Designing an antibody against a molybdopterin synthase sulfur carrier

The target is the sulfur carrier subunit of molybdopterin synthase from Gammaproteobacteria.

Target sequence: MIKVLFFARVRDQVGCNELEVELPDTVSNVGAFTDLLKSRNQACRDALSNPNILVAVNQEMASSQTTVEDGDEIAYFPPVTGG

Starting antibody Fv: VH: QVQLVQSGAEVKKPGSSVKVSCKASGYSIRRDLIEWVRQAPGQGLEWMGIIFLLYGQIDYNQRFKGRVTITADESTSTAYMELSSLRSEDTAVYYCARSRYEHYYPFDLWGQGTLVTVSS VL: DIVMTQTPLSLSVTPGQPASISCRSSQSLRDGDDDRYLHWYLQKPGQSPQLLIYEVSNRASGVPDRFSGSGSGTDFTLKISRVEAEDVGVYYCMQALQGPFTFGQGTKLEIK

The predicted pose of the binder on its target:
């Protein structure tokens, strides 16, 4: 299970502050995991398709290539000063 | 009770630097935003910058052109703002303030302010 | 930078009478369907600022219901339905849509 956190306008667009999501064996990095979330519903697709949205894995800033493992915490949030 | 306590007033010479501390009591600063705002005598409020310690985001008002450095130390629950190359125009009260992050609540807690006087 | 313009810059109000403060931004504060990036603060004499209204219309904890906020886009208003002596101070609007976050010039409210 991955703990997914949404902050600020991302939370508002998605409609919740957190989710728990099973990690498929085929998903091993942030990019693939983000695509998984986008495939789940329109609100996630709209919110997470904004190119300014930042991602962190286990409280460290991440890129699309950052490895994701079972038990990780992944947070999505805008830049603190907008963008 | 939850509060932000700032370091005491300072008198500085032009060209020097000042570092103001902001200690959080009653909560941890890691998961919230700390922002810095100043107020020159008889003037309004001017935003200086922000730190989000949890994810290492820092941003500054570019008006200060790299003279401002904001840092934080989670182990002491203390944020710092350093302003370099001081001028007389930097005479102001400097505030730190918290913005709640998980449930957005902007500048809901303010420090008491730190008067910095820059004079020759 | 987004410029925030307040009018009036000064108010003198008889206790029990209403007060209204306008805040105008140099560009829309709307993000999609959302106008939630405008906040109001009160700085009482000799004190730090305090949060009064957040996200246009929500009263902060402990703020009396005689305070209300409204507006959208570029035009926002703070209203006090019946001014009391404890309401004296300087009122600031602030935008948090994009950095640098910016305040209006302030509106000083006095009792006459």
């Amino acid at each position: 299970m991955i703990k997914v956190l949404f902050f600020a306008r991302v939370r508002d667009q998605v409609g919740c502050n957190e989710l728990e999501v099973e990690l498929p064996d085929t998903v091993s990095n942030v990019g693939a995991f983000t695509d998984l979330l986008k495939s789940r519903n329109q609100a996630c697709r709209d919110a997470l398709s904004n190119p300014n949205i930042l991602v962190a894995v286990n409280q460290e800033m991440a890129s699309s290539q950052t490895t994701v493992e079972d038990g990780d915490e992944i947070a999505y949030f805008p830049p603190v000063t907008g963008g | 009770q939850v509060q932000l306590v700032q370091s005491g007033a300072e008198v500085k010479k032009p060209g020097s630097s000042v570092k103001v501390s902001c200690k959080a009591s009653g909560y941890s600063i890691r998961r919230d935003l700390i922002e810095w705002v100043r107020q020159a005598p008889g003037q309004g409020l001017e935003w200086m910058g922000i730190i989000f310690l949890l994810y290492g985001q820092i941003d500054y008002n570019q008006r200060f052109k790299g003279r401002v450095t904001i840092t934080a130390d989670e182990s002491t629950s203390t944020a710092y703002m350093e302003l370099s190359s001081l001028r007389s125009e930097d005479t102001a009260v400097y505030y730190c303030a918290r913005s709640r992050y998980e449930h957005y609540y902007p500048f809901d807690l303010w420090g008491q302010g730190t008067l910095v006087t820059v004079s020759s | 930078d987004i410029v925030m313009t307040q009018t009036p810059l000064s108010l003198s109000v008889t206790p029990g009478q209403p007060a209204s403060i306008s805040c105008r931004s140099s560009q829309s504060l709307r993000d999609g369907d959302d106008d939630r990036y405008l906040h109001w603060y009160l700085q009482k004499p000799g004190q730090s600022p305090q949060l009064l209204i957040y996200e246009v219309s929500n009263r902060a904890s402990g703020v009396p219901d005689r305070f209300s906020g409204s507006g959208s886009g570029t035009d926002f208003t703070l209203k006090i339905s019946r001014v009391e002596a404890e309401d004296v101070g300087v009122y600031y609007c602030m935008q948090a849509l994009q950095g640098p976050f910016t305040f209006g010039q302030g509106t000083k409210l006095e009792i006459k």

The target's site is a hydrophobic strand surface around Phe7 and Phe77, bordered by a loop carrying Val80 and Thr81 and a charged helix carrying Arg9, Arg11 and Asp12. All structures and outcomes here are computed predictions, not measurements. Numbering is sequential along each chain, and each mutant is compared with the parent, the best design so far.

1. Problem: Heavy-chain Gln57 touches target Leu54, Phe77, Pro79 and Val80, and hydrogen-bonds to the Val80 backbone. What does Q57Y do? Solution: The predicted effect is strongly negative, and no reliable binding pose emerges. The ring may not fit where the slimmer glutamine does.

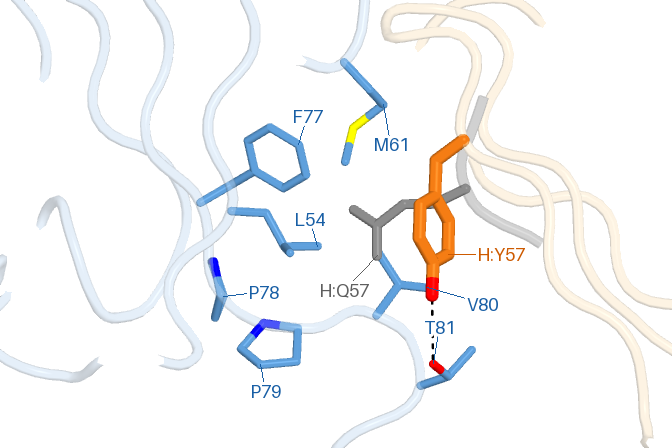
Heavy-chain Q57Y, with the old side chain gray, the new one orange, and target residues including Phe77, Pro79 and Val80 blue. Only one of the repeated predictions is pictured each time, with dashes for its possible hydrogen bonds; the text goes by what most predictions agree on, which may be fewer bonds.

2. Problem: Heavy-chain Phe52, in CDR-H2, rests on target Val80. How does F52W fare? Solution: The predicted effect is strongly positive, and this mutant becomes the parent. Tryptophan keeps Val80 and adds target Phe7 and Phe77, probably because its larger ring spans the hydrophobic patch. Heavy-chain Leu33 and Tyr101 also gain contacts, though heavy-chain Gln57 loses its hydrogen bond.

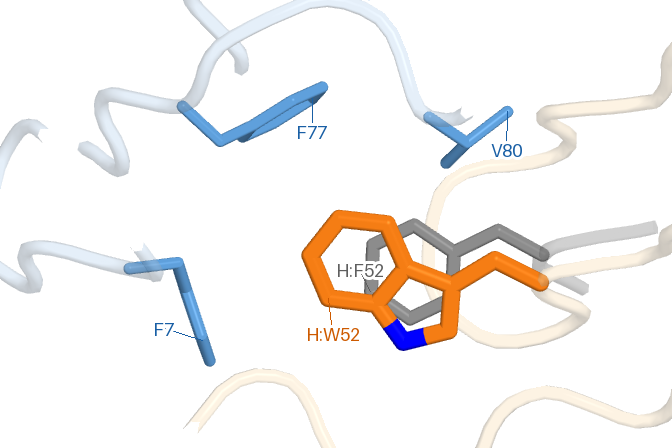
Heavy-chain F52W beside target Phe7, Phe77 and Val80.

3. Problem: Heavy-chain Trp52 touches target Phe7, Phe77 and Val80, while heavy-chain Tyr104 hydrogen-bonds to target Asp12. What follows from W52F with Y104F? Solution: The pair has a strongly negative predicted effect. Phe52 retains only Val80, and Phe104 just grazes Asp12. Undoing the previous gain could explain this, leaving the hydroxyl's importance uncertain.

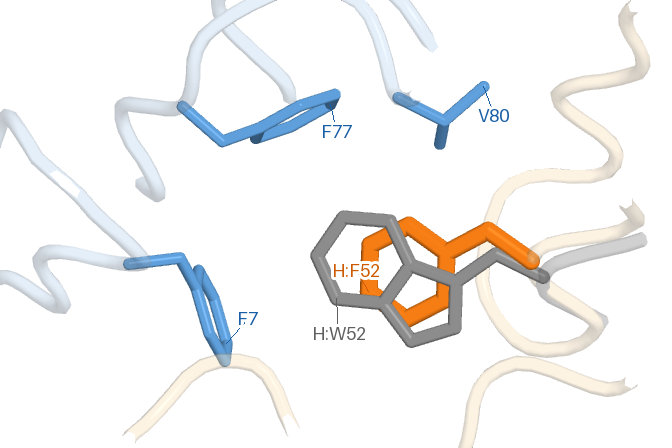
Heavy-chain W52F with target Phe7, Phe77 and Val80.

4. Problem: Light-chain Tyr37 only brushes target Arg9, whereas heavy-chain Trp52 covers the hydrophobic patch. What about heavy-chain W52V with light-chain Y37P? Solution: The prediction is strongly negative, with no dependable pose. Valine is probably too short for the patch, and proline may distort CDR-L1.

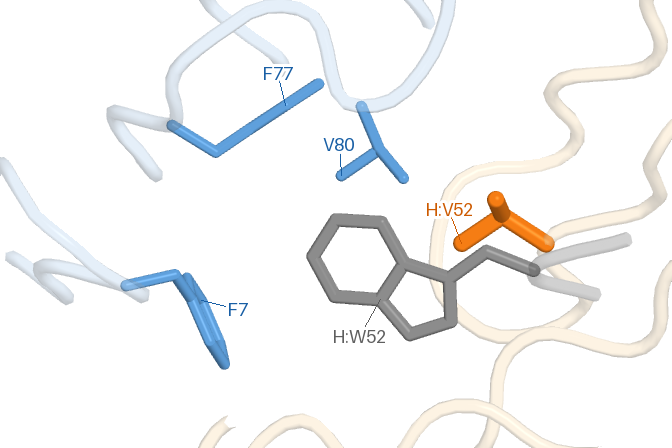
Heavy-chain W52V near target Phe7, Phe77 and Val80.

5. Problem: Heavy-chain Tyr55 lies against target Phe7, Ala56, Gln59, Ala75 and Phe77, and light-chain Arg36 forms a salt bridge with target Asp12. What happens with heavy-chain Y55R and light-chain R36Y? Solution: A large negative effect is predicted, and the antibody's placement becomes uncertain. Putting a charge on a greasy surface, removing the salt bridge, or both could be responsible.

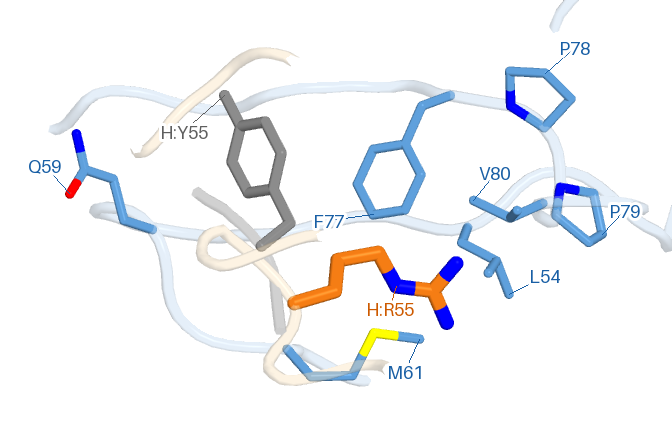
Heavy-chain Y55R among target residues including Gln59, Met61 and Phe77.

6. Problem: Light-chain Phe101 sits against target Thr81, near the patch under heavy-chain Trp52. How does heavy-chain W52F with light-chain F101H compare? Solution: Its predicted effect is strongly negative. Phe52 reaches only target Val80, and His101 makes glancing contact with Val80 and Thr81. Losing tryptophan is a likely cause, and the more polar histidine may add to the cost.

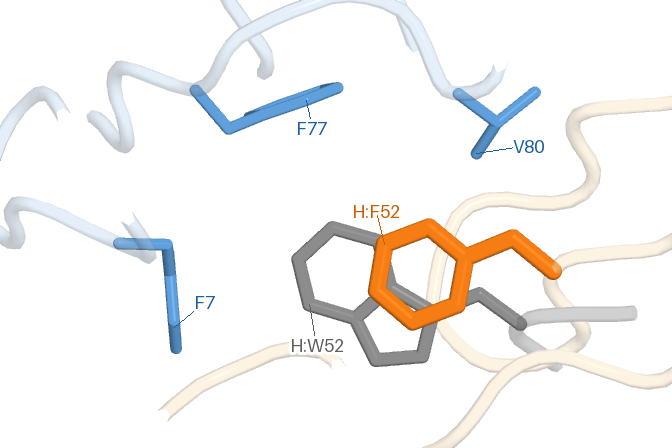
Target Phe7, Phe77 and Val80 around heavy-chain W52F.

7. Problem: Heavy-chain Leu54, in CDR-H2, contacts target Gln59. What does L54K change? Solution: This substitution is strongly negative in the prediction. Lysine still meets Gln59, but heavy-chain Tyr101 loses its contact with target Val80 and its hydrogen bond to the target Pro78 backbone. The new charge may shift how the loops sit.

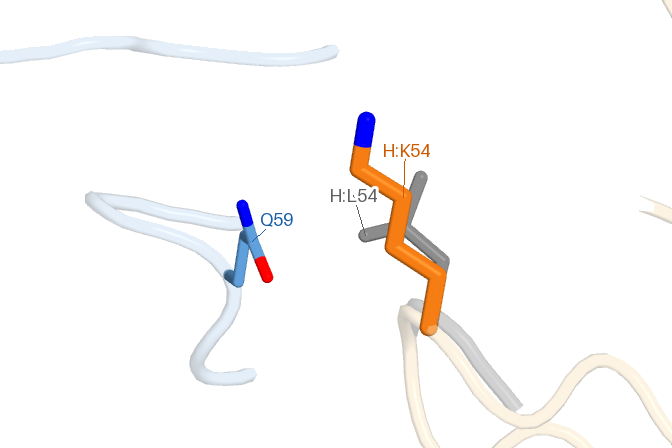
Heavy-chain L54K next to target Gln59.

8. Problem: Heavy-chain Ile50, also in CDR-H2, touches target Val80. What is the effect of I50W? Solution: It is predicted to be strongly negative, and no convincing complex forms. The space beside Val80 is probably too tight for tryptophan.

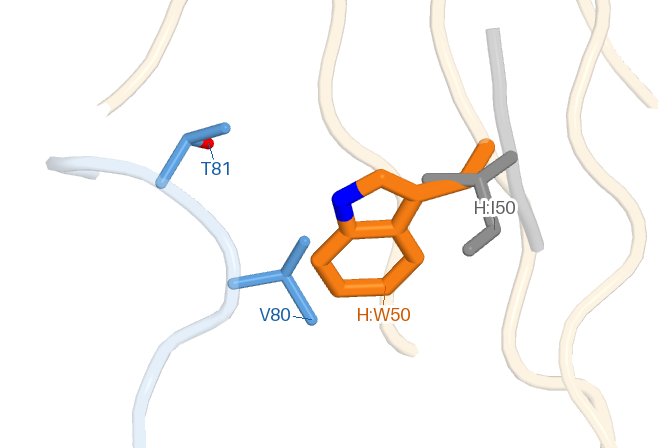
Heavy-chain I50W with target Val80 and Thr81.

9. Problem: Heavy-chain Leu33 meets target Val80 from CDR-H1. How does L33W do? Solution: The predicted effect is large and negative, leaving the pose unresolved. Crowding around Val80 is again a plausible reason.

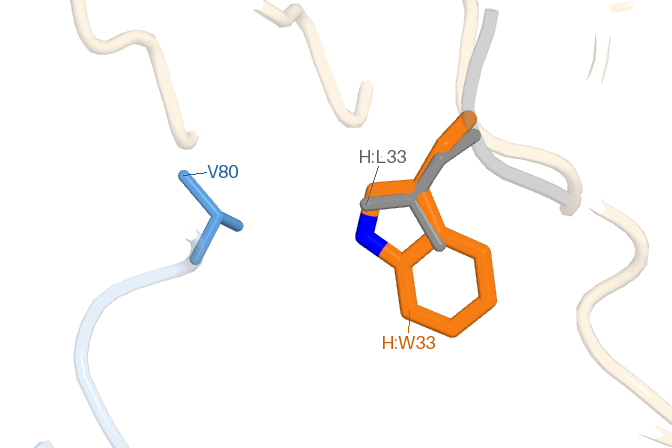
Heavy-chain L33W beside target Val80.

10. Problem: Heavy-chain Trp52 and Tyr55 both contact target Phe7 and Phe77. What comes of W52M with Y55V? Solution: Together they have a strongly negative predicted effect, with no trustworthy pose. Removing both rings probably strips away much of the packing against the target's phenylalanines.

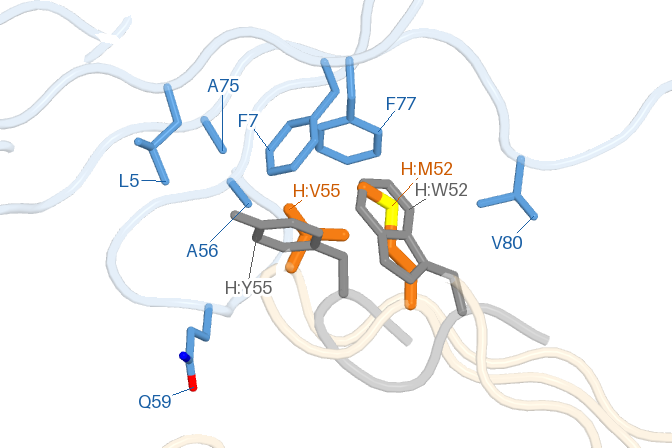
Heavy-chain Y55V and W52M with target residues including Phe7, Phe77 and Val80.

11. Problem: Heavy-chain Tyr101, in CDR-H3, shares target Phe7 and Val80 with heavy-chain Trp52. It also touches target Ala8 and hydrogen-bonds with Arg11 and Pro78. What do W52I and Y101S do? Solution: The modelled effect is strongly negative, and the antibody cannot be placed reliably. Either smaller side chain could leave a gap over the patch.

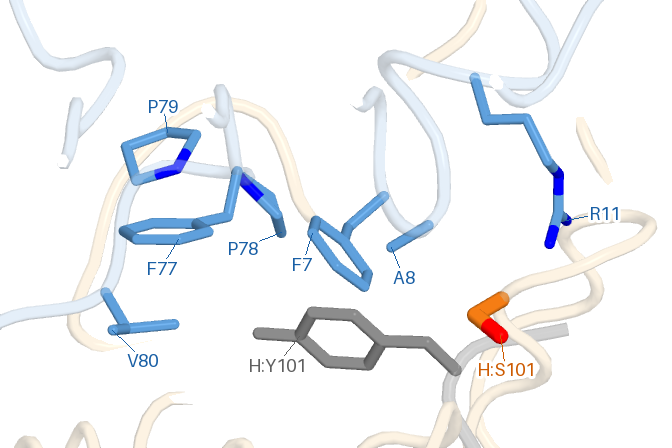
Heavy-chain Y101S near target residues including Phe7, Ala8, Arg11 and Pro78.

12. Problem: Heavy-chain Tyr105 touches target Val80 and hydrogen-bonds to its backbone, while light-chain Gly99 makes a backbone hydrogen bond with target Thr81. What about heavy-chain Y105I with light-chain G99N? Solution: The predicted effect is roughly neutral, so the parent stays. Ile105 has no lasting contact, but Asn99 keeps the backbone bond and leans on Thr81. Heavy-chain Tyr101 and Glu102 gain backbone bonds to target Ala8, so gains may offset losses.

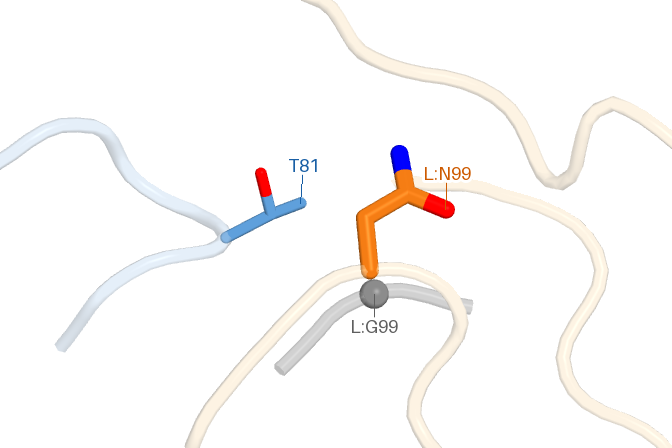
Light-chain G99N next to target Thr81.

13. Problem: Heavy-chain Trp52 bridges target Phe7, Phe77 and Val80. What does W52M do alone? Solution: The prediction is strongly negative, with no settled pose. Methionine is hydrophobic too, which suggests that the position needs tryptophan's broad, flat shape.

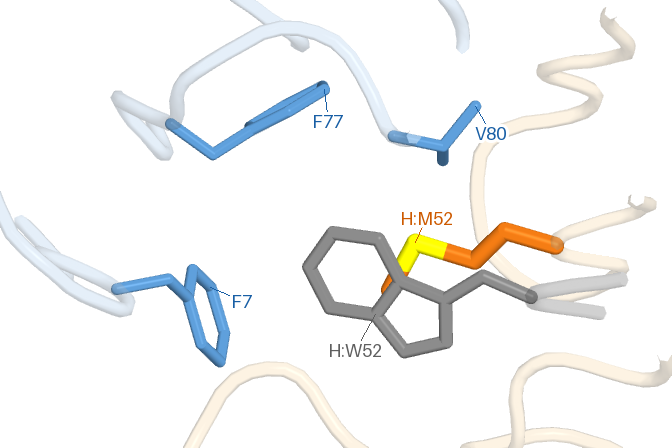
Heavy-chain W52M beside target Phe7, Phe77 and Val80.

14. Problem: Heavy-chain Tyr55 covers the target surface around Phe7, Ala56 and Ala75. How does Y55N fare? Solution: A strongly negative effect is predicted, and the binding mode becomes unclear. A short, polar amide probably cannot replace a ring on this largely nonpolar surface.

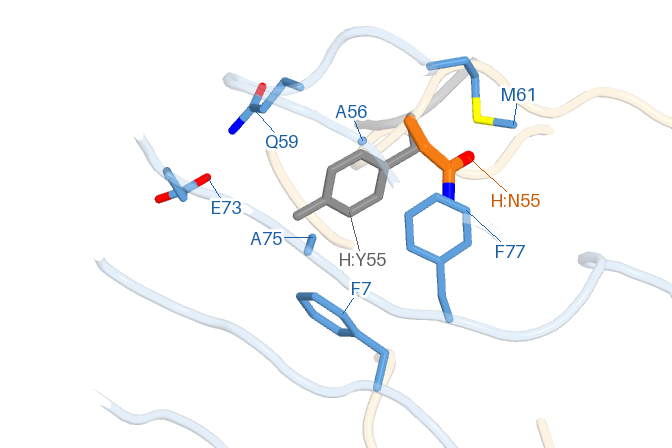
Heavy-chain Y55N among target residues including Phe7, Ala56, Ala75 and Phe77.

15. Problem: Heavy-chain Tyr101 and Tyr105 both touch target Val80 and hydrogen-bond to the target backbone, at Pro78 and Val80 respectively. What follows from Y101K with Y105Q? Solution: The predicted effect is negative. Lys101 keeps contacts with target Phe7, Ala8 and Arg11 but loses Pro78 and Val80, and Gln105 makes no consistent contact. New contacts from heavy-chain Tyr104 to target Ala8 and Arg9 may soften the loss.

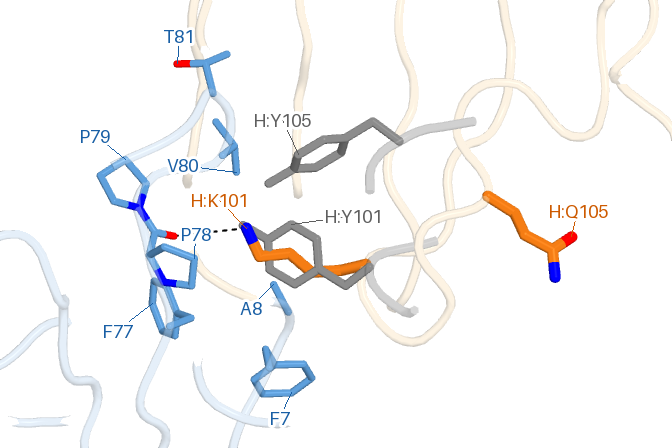
Heavy-chain Y101K and Y105Q with target residues including Phe7, Ala8, Pro78 and Val80.

16. Problem: Heavy-chain Tyr55 contacts target Phe7, Ala56, Gln59, Ala75 and Phe77, while light-chain Tyr37 skims target Arg9. What happens with heavy-chain Y55F and light-chain Y37T? Solution: The predicted effect is positive, and both substitutions pass into the parent. Phe55 keeps the same partners, and Thr37 has no stable target contact. Heavy-chain Leu54 reaches target Phe7, and heavy-chain Tyr101 adds hydrogen bonds to the target backbone at Ala8 and Pro79. Dropping the hydroxyl at position 55 may suit the nonpolar surface, but neither substitution is tested alone.

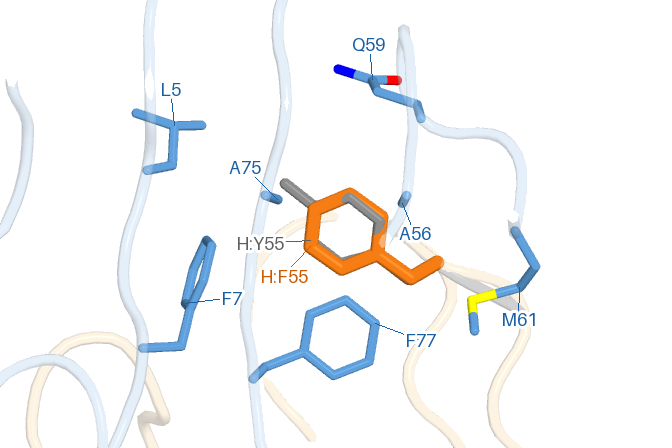
Heavy-chain Y55F near target residues including Phe7, Ala56, Gln59 and Phe77.

17. Problem: Heavy-chain Asp59 touches and hydrogen-bonds to target Thr81, and heavy-chain Trp52 spans the patch. How does W52L with D59N compare? Solution: This mutant's predicted effect is strongly negative. Leu52 holds only target Val80, while Asn59 trades Thr81 for the target's Val80 backbone, Gly82 and Gly83. Lost aromatic packing fits the earlier results, though D59N may contribute.

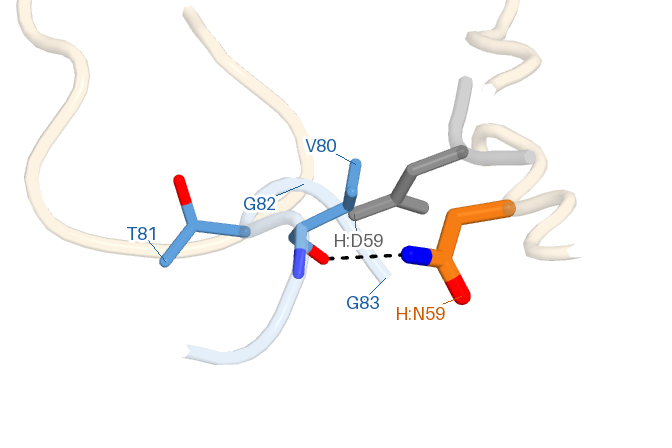
Heavy-chain D59N with target Val80, Thr81, Gly82 and Gly83.

The best design is mutant 16, carrying heavy-chain F52W and Y55F and light-chain Y37T. It is predicted to be far better than the start, with a confidently modelled interface.

Final sequence: VH: QVQLVQSGAEVKKPGSSVKVSCKASGYSIRRDLIEWVRQAPGQGLEWMGIIWLLFGQIDYNQRFKGRVTITADESTSTAYMELSSLRSEDTAVYYCARSRYEHYYPFDLWGQGTLVTVSS VL: DIVMTQTPLSLSVTPGQPASISCRSSQSLRDGDDDRTLHWYLQKPGQSPQLLIYEVSNRASGVPDRFSGSGSGTDFTLKISRVEAEDVGVYYCMQALQGPFTFGQGTKLEIK

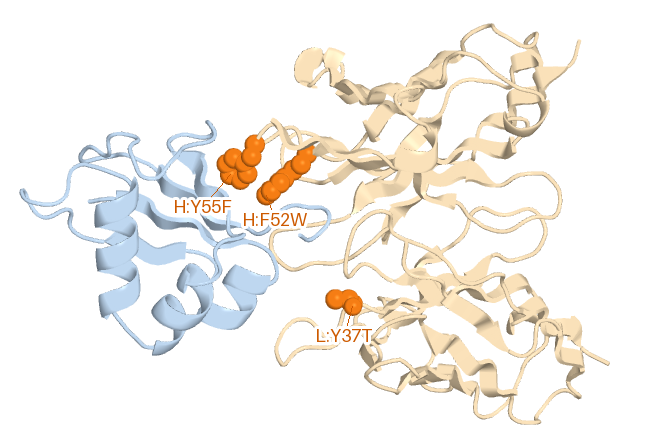
The final complex, with the target pale blue, the antibody pale orange and side chains that differ from the start as orange spheres.

The predictions favor a binder that covers target Phe7, Phe77 and Val80 with aromatic rings. The clearest preference is tryptophan at heavy-chain 52, since every mutant replacing it fares far worse. Heavy-chain 55 appears to need a ring too, with phenylalanine in the best design. Around this core, the predictions favor keeping heavy-chain Leu54, Gln57 and Tyr101, the last combining packing with hydrogen bonds to the target backbone.

At the edges, heavy-chain Asp59 and light-chain Gly99 and Phe101 hold target Thr81, and light-chain Asp31 pairs with target Arg9, although no mutant isolates their contributions. The predictions argue against bulky rings at heavy-chain 33, 50 and 57, lysine at heavy-chain 54, and small or charged side chains in place of the central aromatics.